Swapping residues in a nanobody against a STAS/SEC14 domain protein

The target is a bacterial STAS/SEC14 domain-containing protein, possibly one domain of a longer chain: MAIAFNYIVENDLFRVKASGKDENLEEVNAYGMVIIKAALDHGSVRVLCDESCLEYSLGTIDTFESARFISQHAPKIAKIAILCRAEDFDTAIFWETVAVNRGLQVRVFNRADKAEEWLNIS
The starting binder, a nanobody numbered straight along the chain as shown: DVQLQASGGGSVQAGGSLRLSCVASQNISSFVFMGWYRQVPGSQRERVALIYGDRTNYAGSVEGRFTISRDNAKNSIYLQMNNLKPEDSAVYYCRAKGFDDYWGQGTQVTVSS

Backbone model:
């Protein structure tokens, strides 16, 4: 099964809540493109992706390709925080490193308060 | 092929300290992250501490008591474990992750009450 998500736009802040399981690269990329397009359409410069209820299941190669694909399409001026499950943090760090090396302003967190602090949310 | 050699385990009383070492057979600066994991029989390995770039991350159960560090010149990472508790008893494994994933053989830590 798939990634379930919704989003809310608050001025320049774009909040995503996602759940379910990321089982294949095609689905992950489709989810990412919807979020990217919506954030671009609203001119959002801060993005909080709450994926703390989303189970990560991609292997290393697909994780790399996901980061490559998202980095090609996401706005480089946006600051992106990704909140993940504690048990997925290792995979998330790998994704972050690939994305940052391709110019994305992104950081992963396993604590919500740290993600909000990084984005300057009060 | 990268080999990781973990050492420094042993037996201590609760409240004691130990320092674990992990030496890699080649340059560690190219890994995305390195870290320490632990496992008790019958359970899955759990993350204890990670070091990546200029940042660290700790499991909540060890935060404030354990410190991970890295010495690139010695191709090593360390785990300083203070105020040890019986629930810290486990086999501790070091890990190095880039595109490939390498694990050490583990070192036993036993904390008696």
């Amino acid at each position: 099964m798939a990634i379930a998500f919704n989003y809310i736009v608050e001025n320049d802040l774009f909040r995503v809540k996602a759940s379910g399981k990321d089982e294949n690269l095609e689905e992950v990329n489709a989810y990412g493109m919807v979020i990217i397009k919506a954030a671009l359409d609203h001119g959002s410069v801060r993005v909080l992706c709450d994926e703390s209820c989303l189970e990560y299941s991609l292997g290393t190669i697909d994780t790399f390709e996901s980061a490559r694909f998202i980095s090609q399409h996401a706005p480089k001026i946006a600051k992106i925080a990704i909140l993940c499950r504690a048990e997925d943090f290792d995979t998330a760090i790998f994704w972050e490193t690939v994305a940052v090396n391709r110019g994305l302003q992104v950081r992963v967190f396993n604590r919500a308060d740290k993600a909000e602090e990084w984005l300057n949310i009060s | 092929d990268v080999q990781l050699q973990a050492s420094g385990g042993g037996s201590v009383q609760a409240g004691g300290s130990l320092r674990l070492s992990c030496v890699a057979s080649q340059n560690i600066s190219s890994f995305v992250f390195m870290g320490w994991y632990r496992q008790v029989p019958g359970s899955q390995r759990e993350r204890v501490a990670l070091i990546y770039g200029d940042r660290t991350n700790y499991a909540g159960s060890v935060e404030g008591r354990f410190t991970i560090s890295r010495d690139n010149a010695k191709n090593s990472i360390y785990l300083q474990m203070n105020n040890l508790k019986p629930e810290d008893s486990a086999v501790y494994y070091c890990r190095a992750k880039g595109f490939d994933d390498y694990w050490g053989q583990g070192t036993q830590v036993t904390v008696s009450s």
Nothing here was measured: the structures are computed models, and every effect on binding is a prediction.

Q: Trial 1 is V to I at position 32, in the binder's first CDR loop. The old valine packs on the target's F94 and T97. How does this swap change affinity for the target?

A: It probably leaves it unchanged, so the template, the best design so far, stays as it is. In the model I32 packs on the same F94 and T97. The likely reason is that both side chains are greasy and differ little in size.

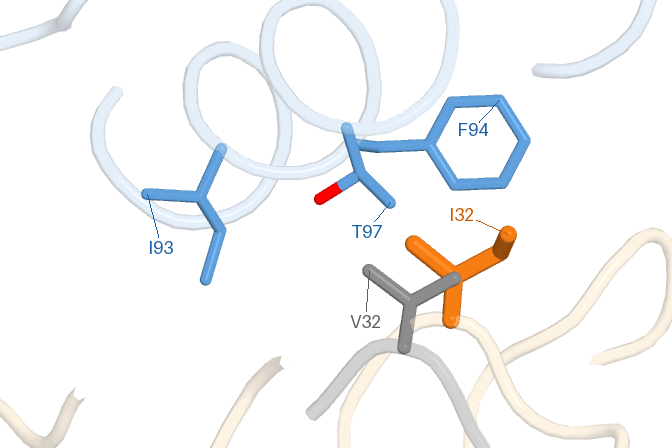
Close-up of V32I with the target's I93, F94 and T97; the old side chain is gray, the new one orange and the target's residues blue. These views use one predicted model apiece and draw its polar contacts as dashes; the description keeps to bonds found in a majority of the models.

Q: Trial 2 makes two swaps in the second CDR loop, L to I at position 50 and R to L at position 55. L50 packs on the target's F89. R55 forms a salt bridge with E96 and packs on R107, although that puts two positive charges close together. Can the pair be regarded as beneficial for engagement of the target?

A: No, it is predicted to be strongly detrimental, and the template stands. The model finds no placement of the variant it can trust, so there are no new contacts to read. Leucine carries no charge and cannot bridge to E96, which may matter, but the trial does not separate the two swaps.

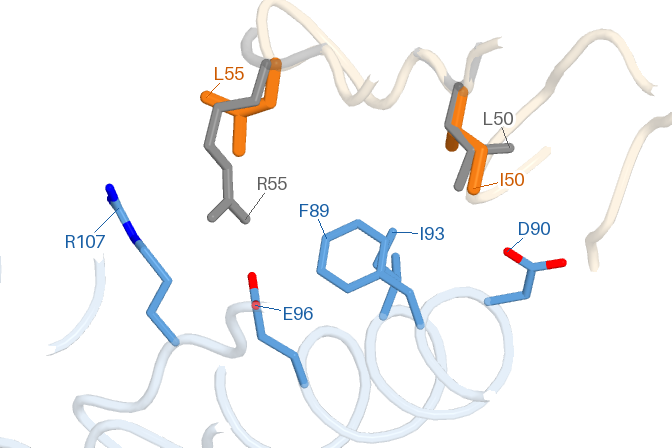
Close-up of L50I and R55L, laid onto the earlier design's pose, with the target's F89, D90, I93, E96 and R107.

Q: Trial 3 is Y to L at position 52, also in the second CDR loop. The tyrosine packs on the target's F89 and I93. Does the Y52L variant still hold onto the target as well as before?

A: No, it is expected to hold on far less well, and the template is kept. Again the model commits to no pose. Leucine is greasy but has no aromatic ring, and the loss of that ring against F89 and I93 is a plausible cause.

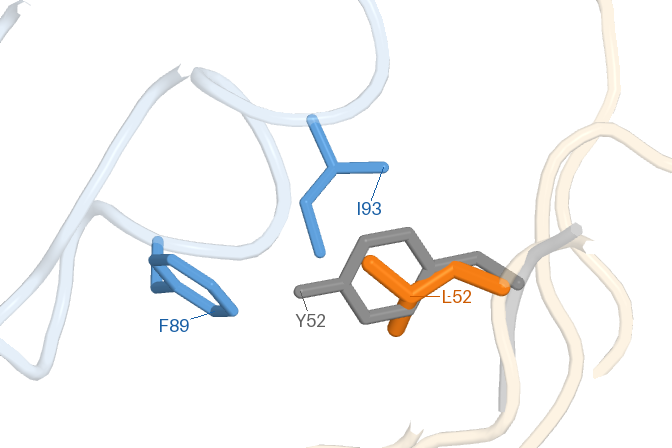
Close-up of Y52L, laid onto the earlier design's pose, with the target's F89 and I93.

Q: Trial 4 returns to position 52 with Y to I, and adds G to Y at position 98 in the third CDR loop. Y52 packs on F89 and I93 as before, while G98 only grazes F94. If you can, please tell me: with this variant, does the binder become less sticky toward the target?

A: Yes, much less sticky, by prediction, and neither swap is carried forward. The predicted complex is too uncertain to show where the new side chains go. Isoleucine, like leucine, lacks the ring, which fits the previous trial, but the bulky tyrosine at 98 may share the blame.

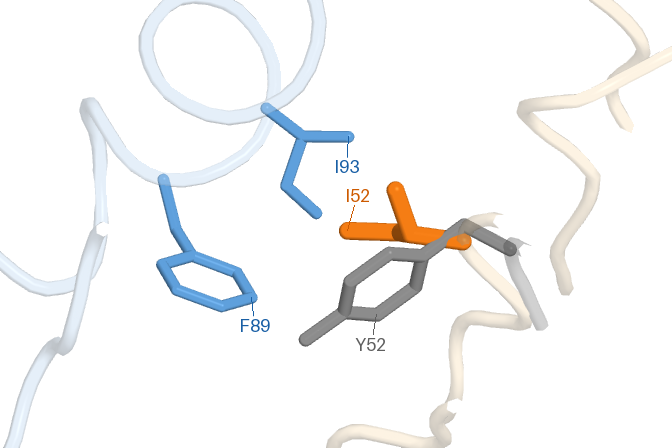
Close-up of Y52I, laid onto the earlier design's pose, with the target's F89 and I93.

Q: Trial 5 pairs R to F at position 55 with R to K at position 95, in the third CDR loop. R55 has its salt bridge to E96 and its packing on R107; R95 has a salt bridge to the target's D90. Is this variant going to bind the target worse?

A: Yes, far worse, the prediction says, and the template does not move. No reliable contacts come out of the model. Phenylalanine gives up the charge that faced E96, while lysine keeps its charge, so position 55 is the readier suspect, though the pair leaves that unproven.

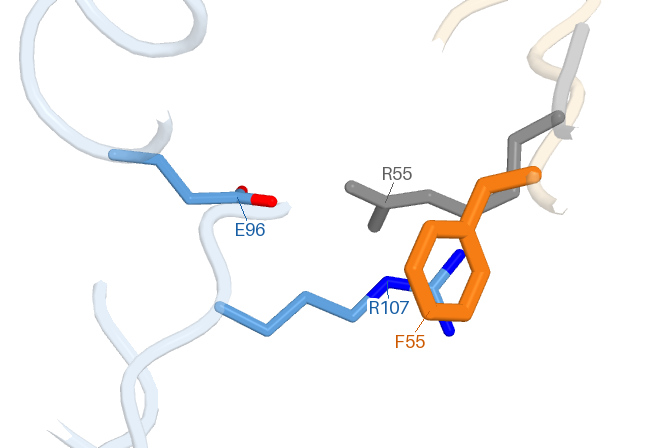
Close-up of R55F with the target's E96 and R107.

Q: Trial 6 takes position 95 alone, R to N. The arginine's recorded contact is the salt bridge to D90. Does this swap render the binder less effective at binding the target?

A: Yes, it is predicted to be less effective, a plain loss rather than a collapse, and R95 stays in the template. The model gives no dependable view of N95. Asparagine is neutral, so it cannot replace the salt bridge to D90, and that probably accounts for at least part of the loss.

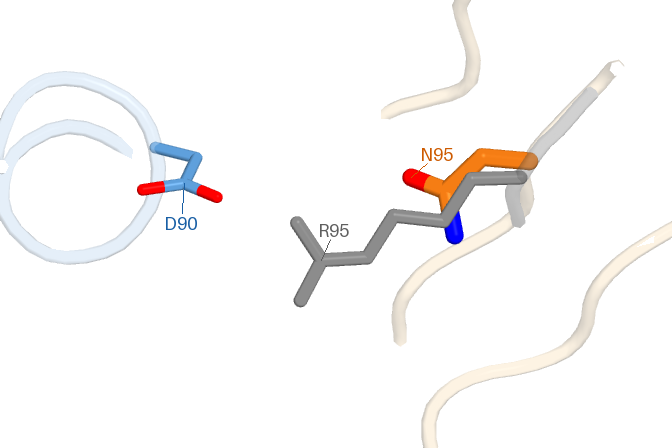
Close-up of R95N with the target's D90.

Q: Trial 7 joins Y to W at position 52 with F to L at position 99, in the third CDR loop. Y52 packs on F89 and I93; F99 packs on the target's T60 and F64. How does this pair change affinity for the target?

A: It probably raises it, and by a large step, so both swaps enter the template. W52 keeps F89 and I93 and adds an H-bond to E96, while L99 has no steady contact. Elsewhere, R55 gains an H-bond to the backbone of V108, and the binder's E63 gains salt bridges to the target's R111 and K114. In exchange, V32 loses T97, and Y37 and K97 lose their H-bonds to D90 and T60. Tryptophan's larger aromatic surface and new H-bond offer a likely reason, but the credit belongs to the pair.

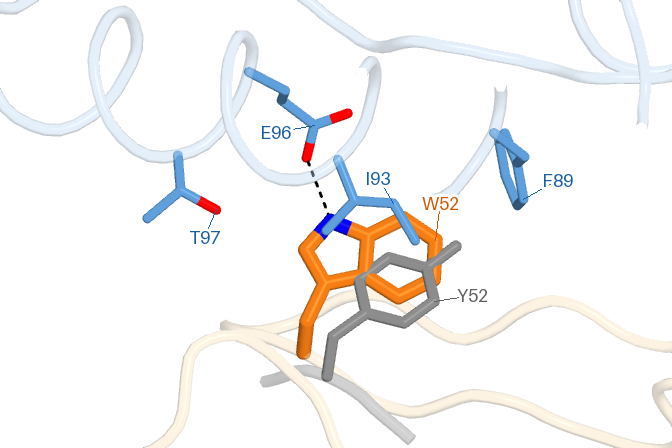
Close-up of Y52W with the target's F89, I93, E96 and T97.

Q: Trial 8 changes K to P at position 97 and D to S at position 101, both in the third CDR loop. In the current template neither old residue has a steady contact with the target. Can this pair be regarded as beneficial for engagement of the target?

A: No, it is predicted to be badly detrimental, and the template is unchanged. The model cannot place the variant with confidence. The contacts do not explain this result, since neither residue was touching the target to begin with.

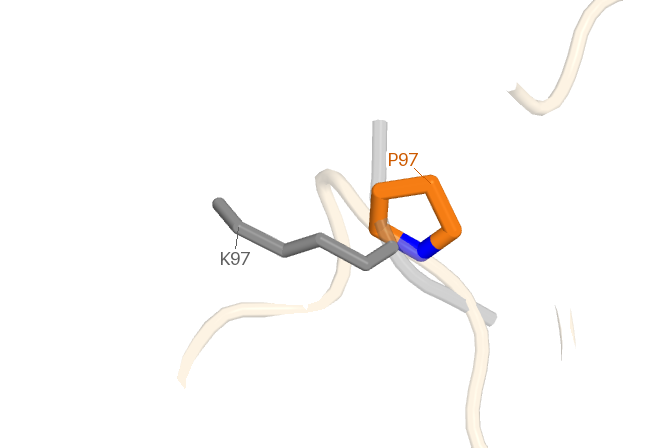
Close-up of K97P, laid onto the earlier design's pose, where no target residue is close enough to be drawn.

Q: Trial 9 is L to P at position 50, where the leucine packs on F89. Does the L50P variant still hold onto the target as well as before?

A: Yes, and even better, by prediction; P50 joins the template. The proline packs on I93 instead of F89. Around it, V32 regains T97, and Y37 regains its H-bond to D90 and packs there too, while N57 loses an H-bond to N110 and E63 loses its salt bridge to K114. Proline is still greasy enough for this patch, and the contacts recovered by V32 and Y37 may supply the gain.

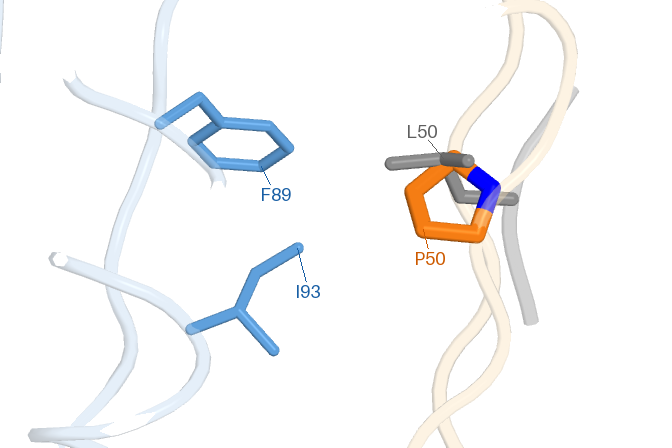
Close-up of L50P with the target's F89 and I93.

Q: Trial 10 pairs V to P at position 32 with W to Y at position 52. V32 packs on F94 and T97; W52 packs on F89, I93 and E96 and has an H-bond to E96. If you can, please tell me: with this variant, does the binder become less sticky toward the target?

A: Yes, far less sticky, as modelled, and the template holds. No pose is firm enough to interpret. Tyrosine served at 52 in the starting design, so the proline at 32 may be the heavier burden, but no trial tests it alone.

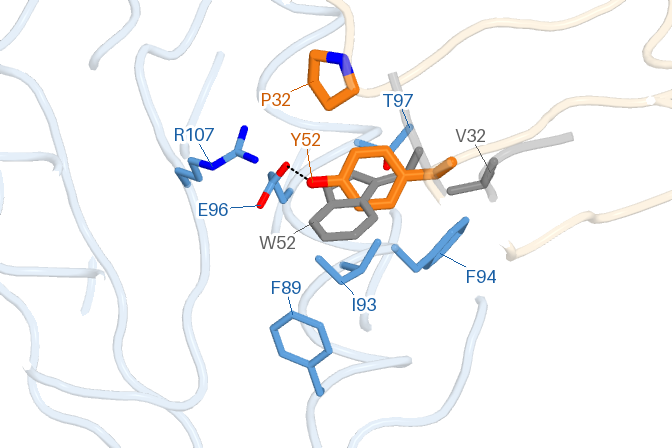
Close-up of V32P and W52Y with the target's F89, I93, F94, E96, T97 and R107.

Q: Trial 11 makes two swaps in the first CDR loop, S to R at position 30 and V to M at position 32. S30 has no steady contact with the target; V32 packs on F94 and T97. Is this variant going to bind the target worse?

A: Yes, much worse, according to the prediction, and both old residues remain. The model offers no settled arrangement. S30 made no contact that could be lost, so the contacts leave the result unexplained, and the two swaps cannot be told apart here.

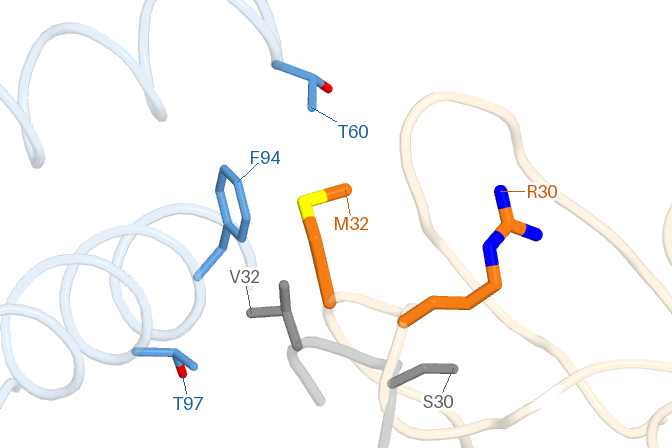
Close-up of S30R and V32M with the target's T60, F94 and T97.

Q: Trial 12 is W to L at position 52, on its own. The tryptophan has its packing on F89, I93 and E96 and its H-bond to E96. Does this swap render the binder less effective at binding the target?

A: Yes, far less effective, in the prediction, so W52 stays. The pose is again too doubtful to read. Leucine has neither an aromatic ring nor a group that can form the H-bond to E96, which probably explains the loss.

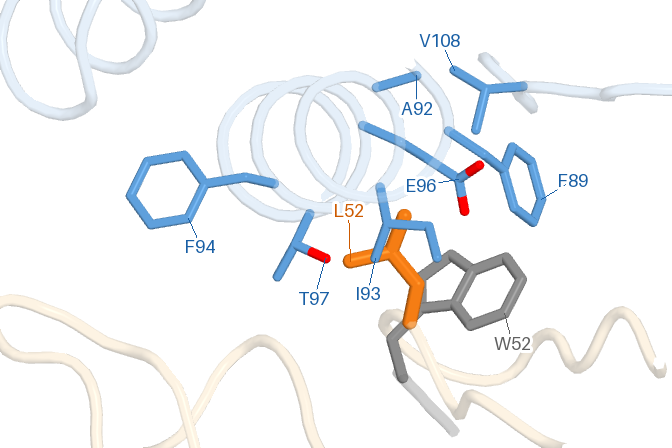
Close-up of W52L, laid onto the earlier design's pose, with target residues including F89, I93, F94, E96 and T97.

Q: Trial 13 brings back V to M at position 32, now with N to L at position 57 in the second CDR loop. V32 packs on F94 and T97; N57 packs on F89. How does this pair change affinity for the target?

A: It probably raises it, a plain gain, and both swaps go into the template. M32 packs on F94, T97 and also V98, and its backbone forms an H-bond to T97. L57 still packs on F89. Nearby, F33 now reaches F94, and L99 packs on F64. Methionine's longer greasy chain and leucine's better match to F89 are both plausible reasons, and the trial does not rank them.

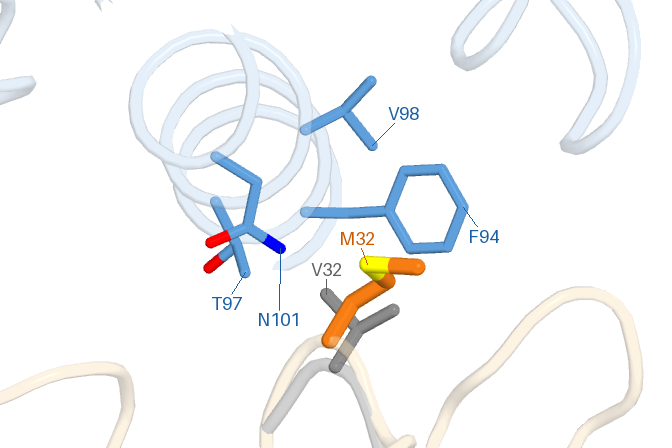
Close-up of V32M with the target's F94, T97, V98 and N101.

Q: Trial 14 is R to K at position 95, this time alone. The arginine has its salt bridge to D90. Can this swap be regarded as beneficial for engagement of the target?

A: No, it is predicted to be detrimental, by a plain margin, and R95 is kept. K95 still forms the salt bridge to D90. R55 gains packing on F109, and E63 gains salt bridges to R111 and K114, yet F33 loses F94 and L99 loses F64. Positive charge alone is evidently not enough in the prediction; those two lost greasy contacts may be part of the cost.

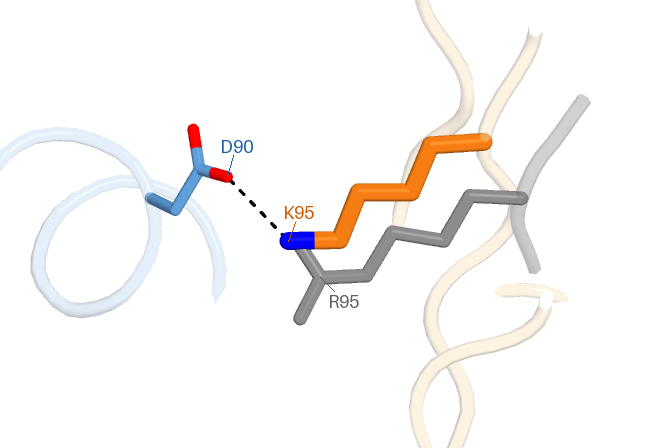
Close-up of R95K with the target's D90.

Q: Trial 15 changes K to S at position 97 and G to Y at position 98. K97 now has an H-bond to T60 and packs on F94; G98 makes only slight contact with T60 and F94. Does this variant still hold onto the target as well as before?

A: No, it is expected to hold on far less well, and the template stays put. The model yields no contacts worth trusting. Serine is much shorter than lysine and tyrosine much bulkier than glycine, so either swap could be upsetting this spot.

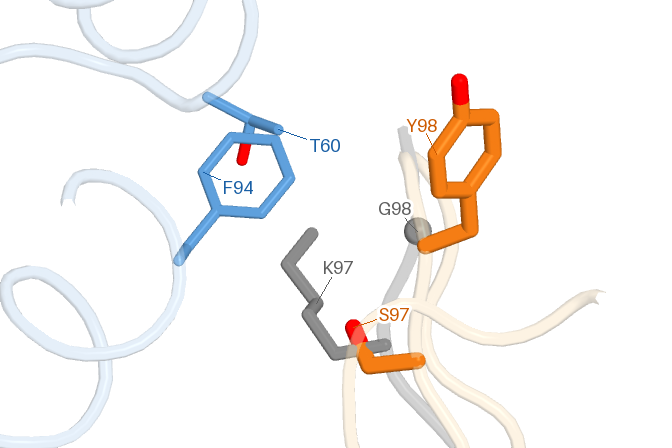
Close-up of K97S and G98Y with the target's T60 and F94.

Q: Trial 16 pairs L to Y at position 57 with L to M at position 99. L57 packs on F89, and L99 packs on F64. If you can, please tell me: with this variant, does the binder become less sticky toward the target?

A: Yes, a great deal less sticky, by prediction, and neither swap is kept. The model reaches no clear pose. Both newcomers could in principle pack on greasy neighbors, so the old contacts do not explain the size of the drop.

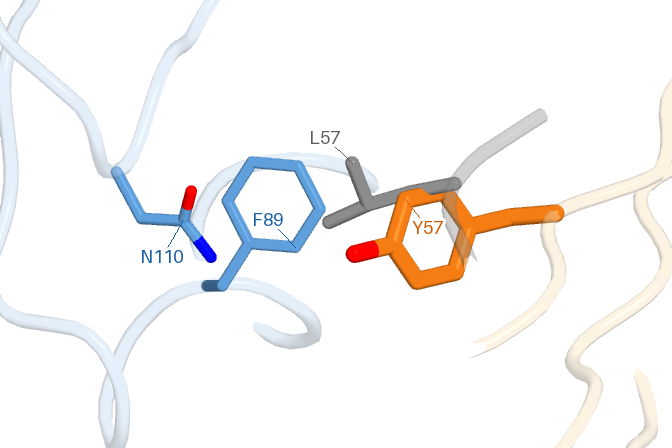
Close-up of L57Y with the target's F89 and N110.

The best design overall is therefore the template from trial 13, which carries V32M, L50P, Y52W, N57L and F99L and is predicted to bind far better than the start: DVQLQASGGGSVQAGGSLRLSCVASQNISSFMFMGWYRQVPGSQRERVAPIWGDRTLYAGSVEGRFTISRDNAKNSIYLQMNNLKPEDSAVYYCRAKGLDDYWGQGTQVTVSS

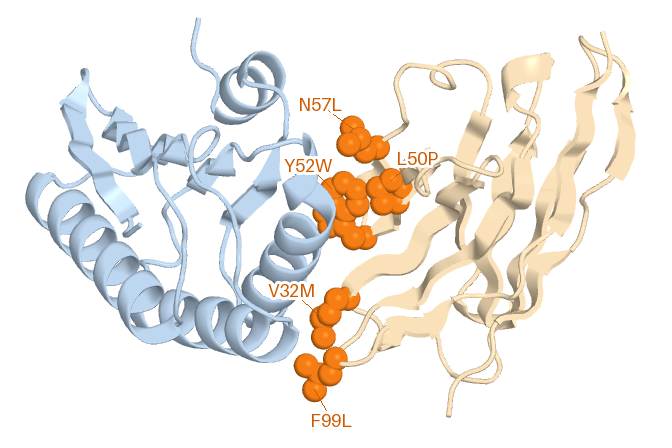
The whole final complex, target pale blue and binder pale orange, with the side chains that differ from the start as orange spheres.

So what does this target want from a binder? It presents a greasy patch, F89, I93 and F94, with the acids D90 and E96 set among it, and the predictions favor a binder that answers both features.

Position 52 gives the clearest lesson. It wants a large aromatic side chain, with tryptophan in the best design; leucine fails there alone in two different templates, and isoleucine fails in company. Position 95 wants arginine opposite D90, since asparagine and lysine each lose ground alone.

Position 50 favors proline over leucine, while isoleucine was tried only in a losing pair. Position 32 suits a greasy side chain: valine and isoleucine rank alike, and methionine is in the best design despite one losing pair. Proline there is a doubtful choice. Leucine at 57 sits well against F89, though its gain is shared with M32.

R55 faces E96 and is best left charged, although its greasy replacements were tried only in pairs. K97 and G98 also look worth keeping, with the same caution. F33, Y37 and R47 touch D90 throughout the best design's model, but no trial varies them, so their importance is only inferred.

What the predictions advise against is replacing the aromatic at 52 with a small greasy residue, or giving up the arginine at 95.